Scientist: The target is a bacterial 16S rRNA (uracil(1498)-N(3))-methyltransferase, or possibly one domain of it: MILKNIFLYPDLVEFANREQDLLIVKDQTRHICNYLDRRLAVLKFHVDAFNRICVIGKSQSQEMYINSSSVLAVYIPFNMDECRSIKRSELGDYYSKLLKEGLKKCAAKYEIPIDALLSWLEEMKQDGYRNEWIFKEKTFKDHDIKCRLDCALTLDEFTLRLNVSKKGIELFSELILTTPPDEIAFQYKFKDVLIENDNIVVITRMNSESERVLFRTMIPAG

The starting design is a 65-residue minibinder: MIKEYFSFLERINLYLRVLIDDKGKVKVYNADDEEGEILDESSYYKSGDSIQFDYRGYLVTVKLD

Computed backbone of the complex, before any changes:
């Protein structure tokens, strides 16, 4: 199998009575895990028995195992009150430390790209835990414009921005989508940028006509 | 036999289409995905007249007919 995804979240059973805190922590770890996932997609590292690693925060030690869904579940010490008291500016380092701990435990038993994973976490730290990428960039020769869809994923949210330029000069830049910071909340909300009837149209991956268009604007005069 | 259920994750405004078989397997889809791609396959646990499974750290509960 190819290792595709890294997750970090508190144990669902232990923290069943603290669901709001659990969901906040899960959201706050996605930008770091997504950063790793996008690099794993390029690396395509083969692993015999699993395609995902879930680093699970739990108060008591538990042996790691591979479940029937091809997920390697690894457990690390975690205190919810401690986590929720961490200053916002320190959360990146805190979650990165938990990920490193869990991934090192995995590497002691299974062959995983541990040096790469640790290096990517350090690179992300040095960049201030920024996770930004270009989803799509297209030039529309008939209209002499370039459209670019810029993604940003943070502790708090995902944003999608449409940038339109002509001959290297920005015509406009518009924030067109804000979602919770979880890939499954946003990945269906945008698919492509097109020109339709002299309009710039950003379309979705949604299966209904009423939800086909995320954003529409006239091509700027320029 | 495969039975179809739906579950809504309010926090992220996501409709899940859930296919449950009689062999303890769950297949999960985004009900609104134009391509109909599978999101996940997992095992479920029964709890009374419901089943539960972990999807991306969301505990999904589906009440059986």

Where does it sit on the target?

Colleague: It covers a hydrophobic patch formed by the target's P180, I184, A185 and Y188. Around this lie a target helix bearing L23, K26 and D27, a loop with S68 and S69, and another loop running from R205 to N207. All structures and outcomes here come from computation, not experiment. Each candidate is built on the best design so far, the reference, and compared with it.

Scientist: Binder N30 and D33 both rest against target Y188. Is binding preserved, improved or reduced following N30W with D33F?

Colleague: Reduced, in the prediction. W30 reaches target I184, Q187 and Y188, and F33 meets target Y188 and M206, but binder A31 loses its backbone hydrogen bond to target N207. The bulky rings may displace the binder's loop, though neither edit can be blamed alone.

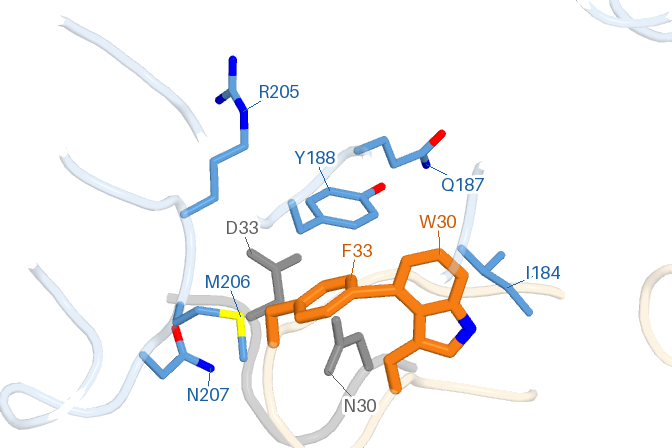
N30W and D33F near target I184, Y188 and M206, with old side chains in gray, new ones in orange and target residues in blue. Dashes in these pictures mark polar contacts in a single prediction; the discussion ignores those that don't recur across predictions.

Scientist: L14, on the binder's second strand, touches target I184. Suppose someone swaps in L14Y. Is that an upgrade?

Colleague: No, a large predicted downgrade. The binder cannot be placed reliably, so there are no new contacts to describe. Tyrosine may simply be too big for the space beside target I184.

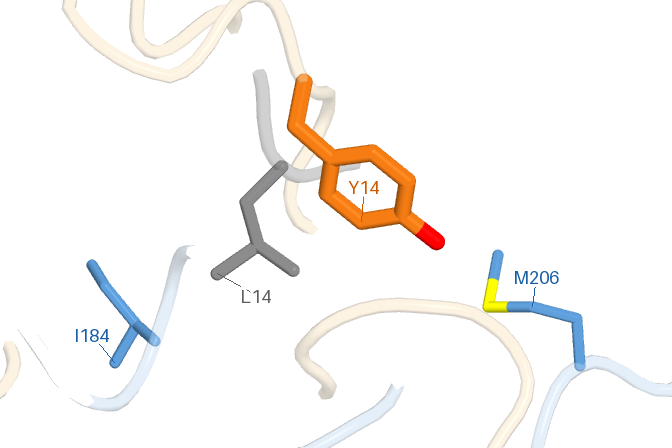
L14Y beside target I184 and M206.

Scientist: In the binder's loops, R11 touches target L23 and forms a salt bridge with target D27. Binder D32 lies against target M206, pairs backbones with N207 and sits near the like-charged E211. Is R11S with D32Y worth synthesizing for tighter binding?

Colleague: No, it is predicted to bind far worse. No trustworthy arrangement of the complex emerges. Disturbing two separate contact points may be too much, but their effects cannot be separated.

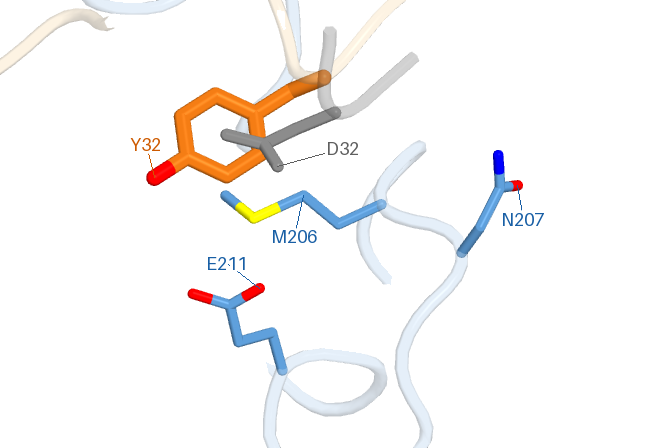
D32Y with target M206, N207 and E211.

Scientist: Binder loop residue R56 leans on target F7 and I184 and forms salt bridges with D182 and E183, although the target's positive R30 is close. Identify the impact of R56W.

Colleague: Predicted binding strength decreases. Tryptophan contacts target F7, E183 and I184, and its backbone hydrogen-bonds to target K26. The salt bridges vanish, as does binder Y58's hydrogen bond to that lysine. These losses probably outweigh any relief from repulsion.

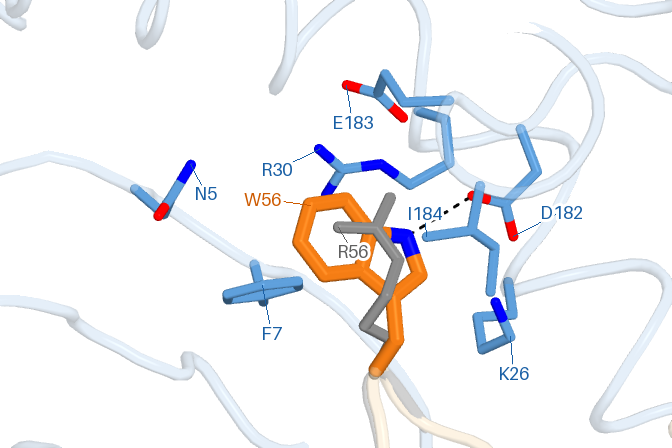
R56W among target F7, K26, R30, D182, E183 and I184.

Scientist: Binder loop residue E34 makes a salt bridge with target K191, pairs backbones with R205 and lies against R205 and N207. Tell me plainly whether E34I helps or harms.

Colleague: It harms predicted binding. Isoleucine only grazes target N207, and binder A31's hydrogen bond to that residue disappears too. A branched, nonpolar side chain seems ill suited to holding these polar loops together.

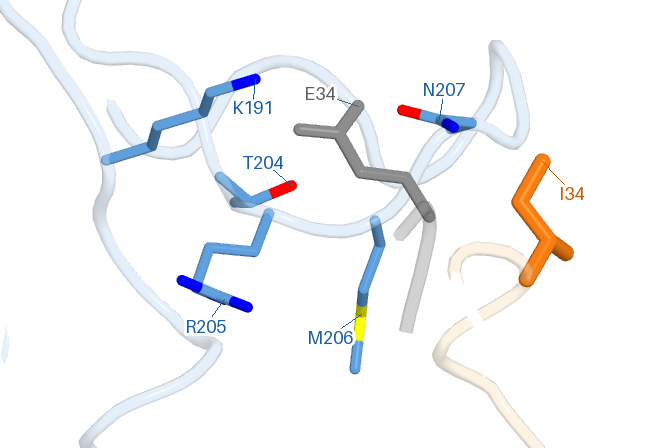
E34I near target K191, R205 and N207.

Scientist: Back to binder L14, against target I184. With L14V, does the binder become less sticky?

Colleague: No, it is predicted to become stickier, and this candidate is now the reference. Valine still touches target I184, which binder I12 now reaches too, while binder S42 gains a backbone hydrogen bond to target S69. Some contacts go, including binder E34's salt bridge. The smaller side chain may let its neighbors settle more comfortably.

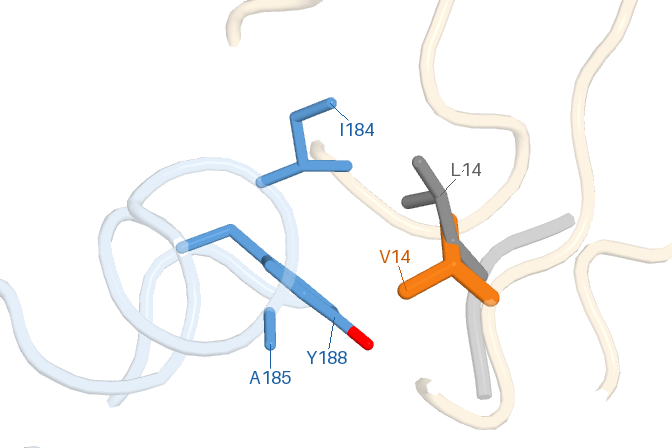
L14V with target I184, A185 and Y188.

Scientist: In this reference, S43 on the binder's fourth strand has no lasting target contact. Does S43E preserve, improve or reduce binding?

Colleague: It reduces modelled binding. Glutamate meets target N67 and hydrogen-bonds to target S68, but binder A31 and D32 lose their backbone bonds to target N207, and binder D33 loses a salt bridge with target R205. The local gain apparently comes at that loop's expense.

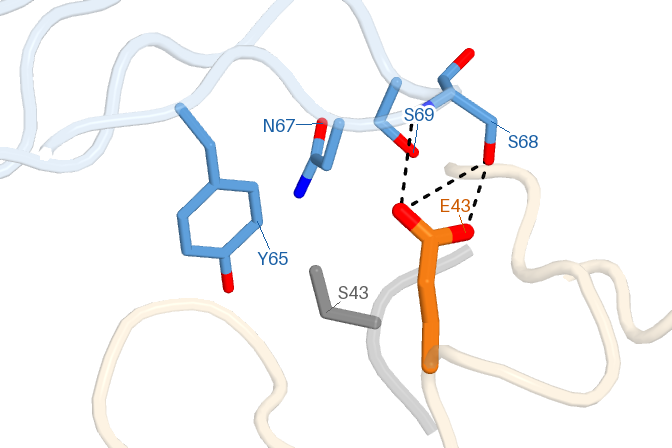
S43E beside target N67, S68 and S69.

Scientist: Binder R11 still touches target L23 and pairs with target D27. Would R11K be an upgrade?

Colleague: No, a large downgrade by prediction. Lysine keeps both interactions. Elsewhere, binder E35 leaves target R205 and binder S42 loses its bond to target S69, but these shifts do not readily explain so large a drop.

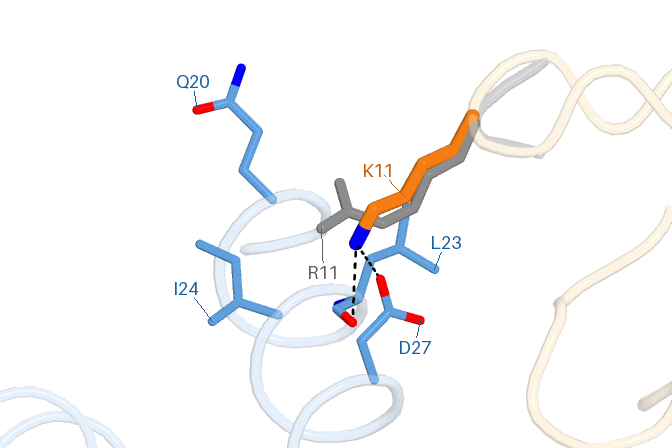
R11K facing target Q20, L23, I24 and D27.

Scientist: At that same arginine, is R11N worth making if I want tighter binding?

Colleague: Probably not; predicted binding looks unchanged, so R11 stays. Asparagine touches target L23 without the salt bridge. Since lysine keeps the bridge and fares much worse, positive charge cannot be what decides this position.

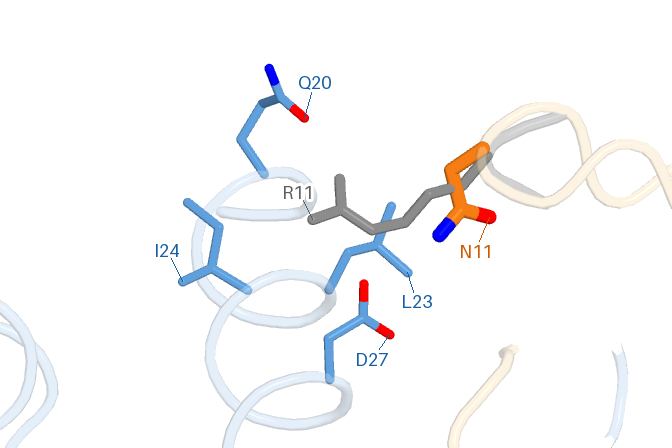
R11N facing target Q20, L23, I24 and D27.

Scientist: Y55, on the binder's sixth strand, rests on target I184. What is the impact of Y55F?

Colleague: Computed binding strength increases, and Y55F joins L14V in the reference. The ring stays on target I184, binder L39 regains contact there, and binder E37 gains a salt bridge with target R205. Removing the hydroxyl plausibly suits this nonpolar patch, where a polar group is costly to bury.

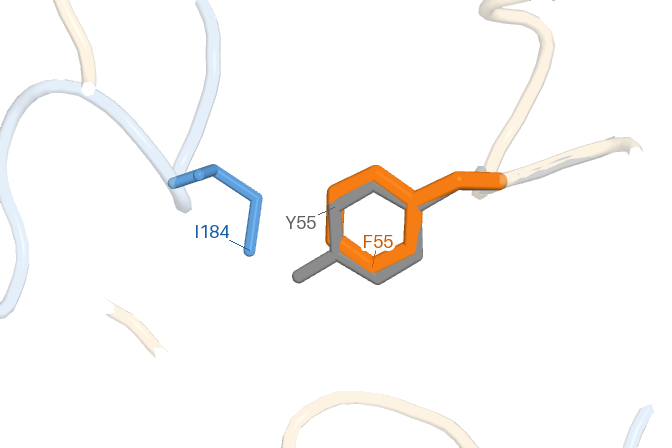
Y55F against target I184.

Scientist: N13, on the binder's second strand, only brushes target Y188. Does N13D help or harm?

Colleague: Neither, really, according to the prediction, so it is not kept. Aspartate is just as marginal a contact, probably leaving its charge little to interact with.

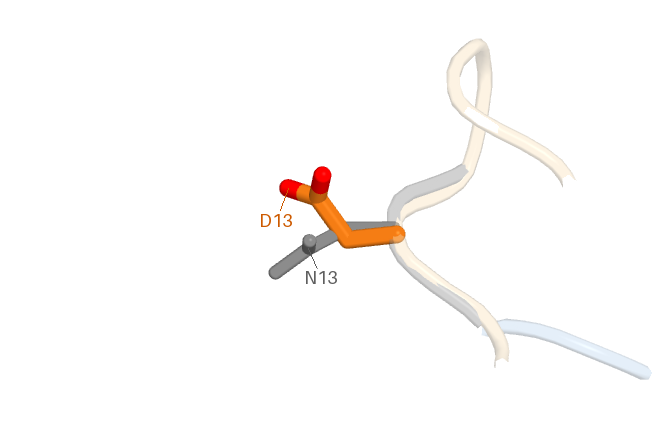
N13D, with no target residue close enough to be drawn.

Scientist: Y58, on the binder's seventh strand, lies against target L23 and K26 and hydrogen-bonds to K26 and D182. Does Y58F make the binder less sticky?

Colleague: No, it is expected to be about equally sticky, and the reference keeps tyrosine. Phenylalanine retains the packing without the hydrogen bonds, suggesting that the hydroxyl adds little overall.

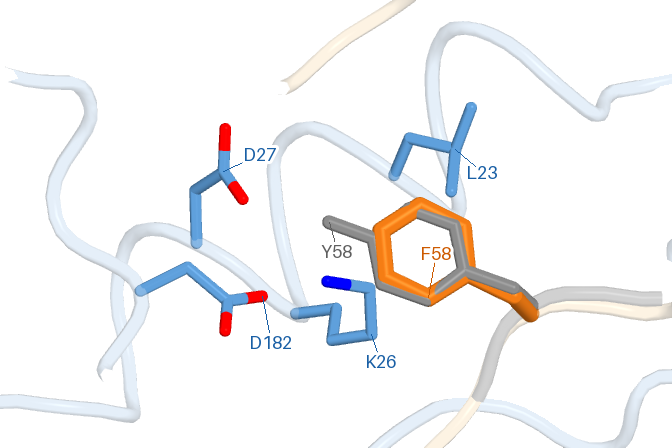
Y58F with target L23, K26, D27 and D182.

Scientist: Binder V14 touches target I184, while binder D33 touches target Y188 and forms a salt bridge with target R205. Is binding preserved, improved or reduced following V14F with D33G?

Colleague: Greatly reduced, as modelled. F14 contacts target I184 and Y188, and G33 makes a backbone hydrogen bond to target N207. However, target R205 loses its contacts with binder positions 33, 35 and 37. Crowding at 14 would fit the L14Y result, but a floppier, less acidic loop could also be responsible.

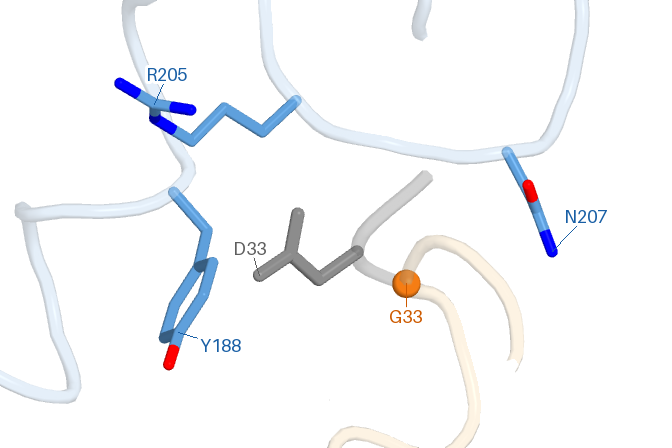
D33G near target Y188, R205 and N207.

Scientist: Binder loop residue I12 nestles among target P180, D182, I184 and A185. Suppose someone swaps in I12F. Is that an upgrade?

Colleague: No, a predicted downgrade. Phenylalanine touches the same residues, but binder L39 comes away from target I184, binder L59 leaves target L12, and binder Y58 loses its hydrogen bond to target K26. The larger ring may prop the surfaces apart.

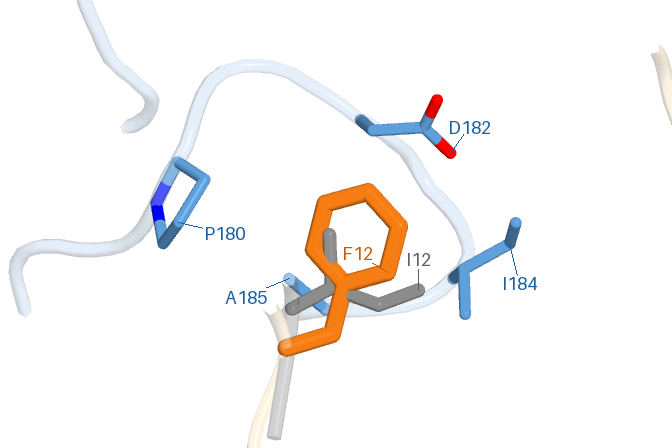
I12F among target P180, D182, I184 and A185.

Scientist: Y5, on the binder's first strand, makes no consistent target contact, and binder S43 now hydrogen-bonds to target S68. Is Y5K with S43E worth synthesizing?

Colleague: Yes, likely worth it: predicted binding improves, and both edits enter the reference. K5 has no stable contact either. E43 lies against target N67 and S68 and hydrogen-bonds to the serine's backbone and side chain, while binder K25 also meets that serine. This time the bonds to target N207 survive. S43E alone hurts the earlier reference, which lacks Y55F, so the gain could reflect Y5K, the changed background or the combination.

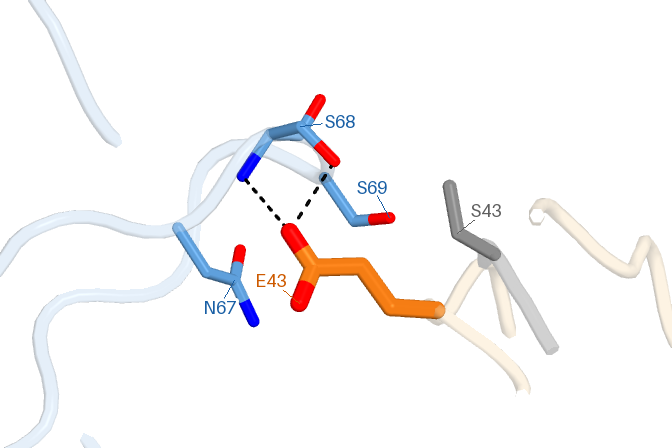
S43E with target N67, S68 and S69.

Scientist: L59, on the binder's seventh strand, contacts target L12. Identify the impact of L59Y.

Colleague: Predicted binding strength is essentially unaffected, so leucine stays. Tyrosine touches the same target residue, suggesting there is room for a ring but little to gain from it.

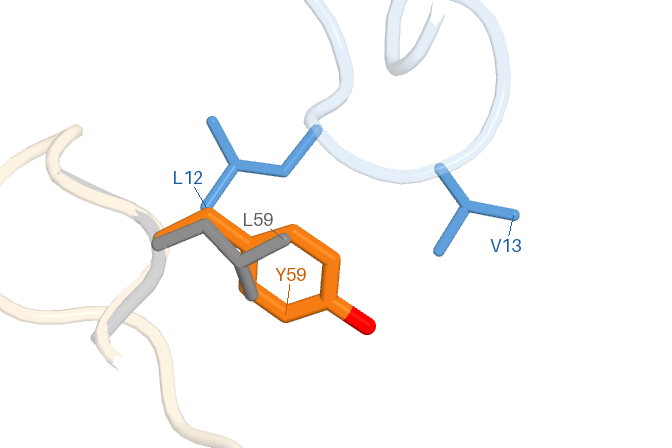
L59Y beside target L12 and V13.

Scientist: Which candidate comes out best overall?

Colleague: The one carrying Y5K, L14V, S43E and Y55F. It is predicted to bind far better than the start, with a confidently modelled interface. Its sequence is: MIKEKFSFLERINVYLRVLIDDKGKVKVYNADDEEGEILDESEYYKSGDSIQFDFRGYLVTVKLD

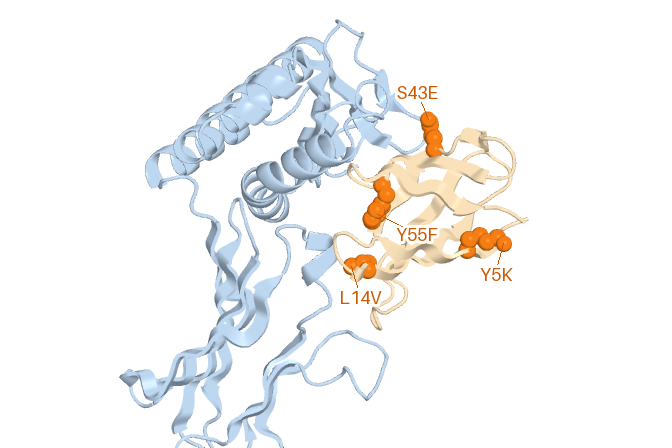
The whole final complex, with the target in pale blue, the binder in pale orange and side chains that differ from the start as orange spheres.

Scientist: So what does this target want from a binder?

Colleague: The predictions favor closely fitted nonpolar side chains around target I184: isoleucine at binder position 12, valine at 14 and phenylalanine at 55, supported by L39. Around that center they favor polar partners. Binder R56 pairs with target E183, and binder D40 with target R52. The binder's acidic loop from A31 to E37 holds target R205 and N207 through salt bridges and backbone hydrogen bonds. Binder E43 can engage target S68, though it is favored only in the candidate that also has K5 and F55.

On the binder, position 11 accepts arginine or asparagine, 13 asparagine or aspartate, 58 tyrosine or phenylalanine, and 59 leucine or tyrosine. The predictions argue against aromatic rings at 12 or 14, lysine at 11, tryptophan at 56 and hydrophobic replacements in the acidic loop. They also disfavor extra local contacts that come at the cost of the backbone bonds to target N207.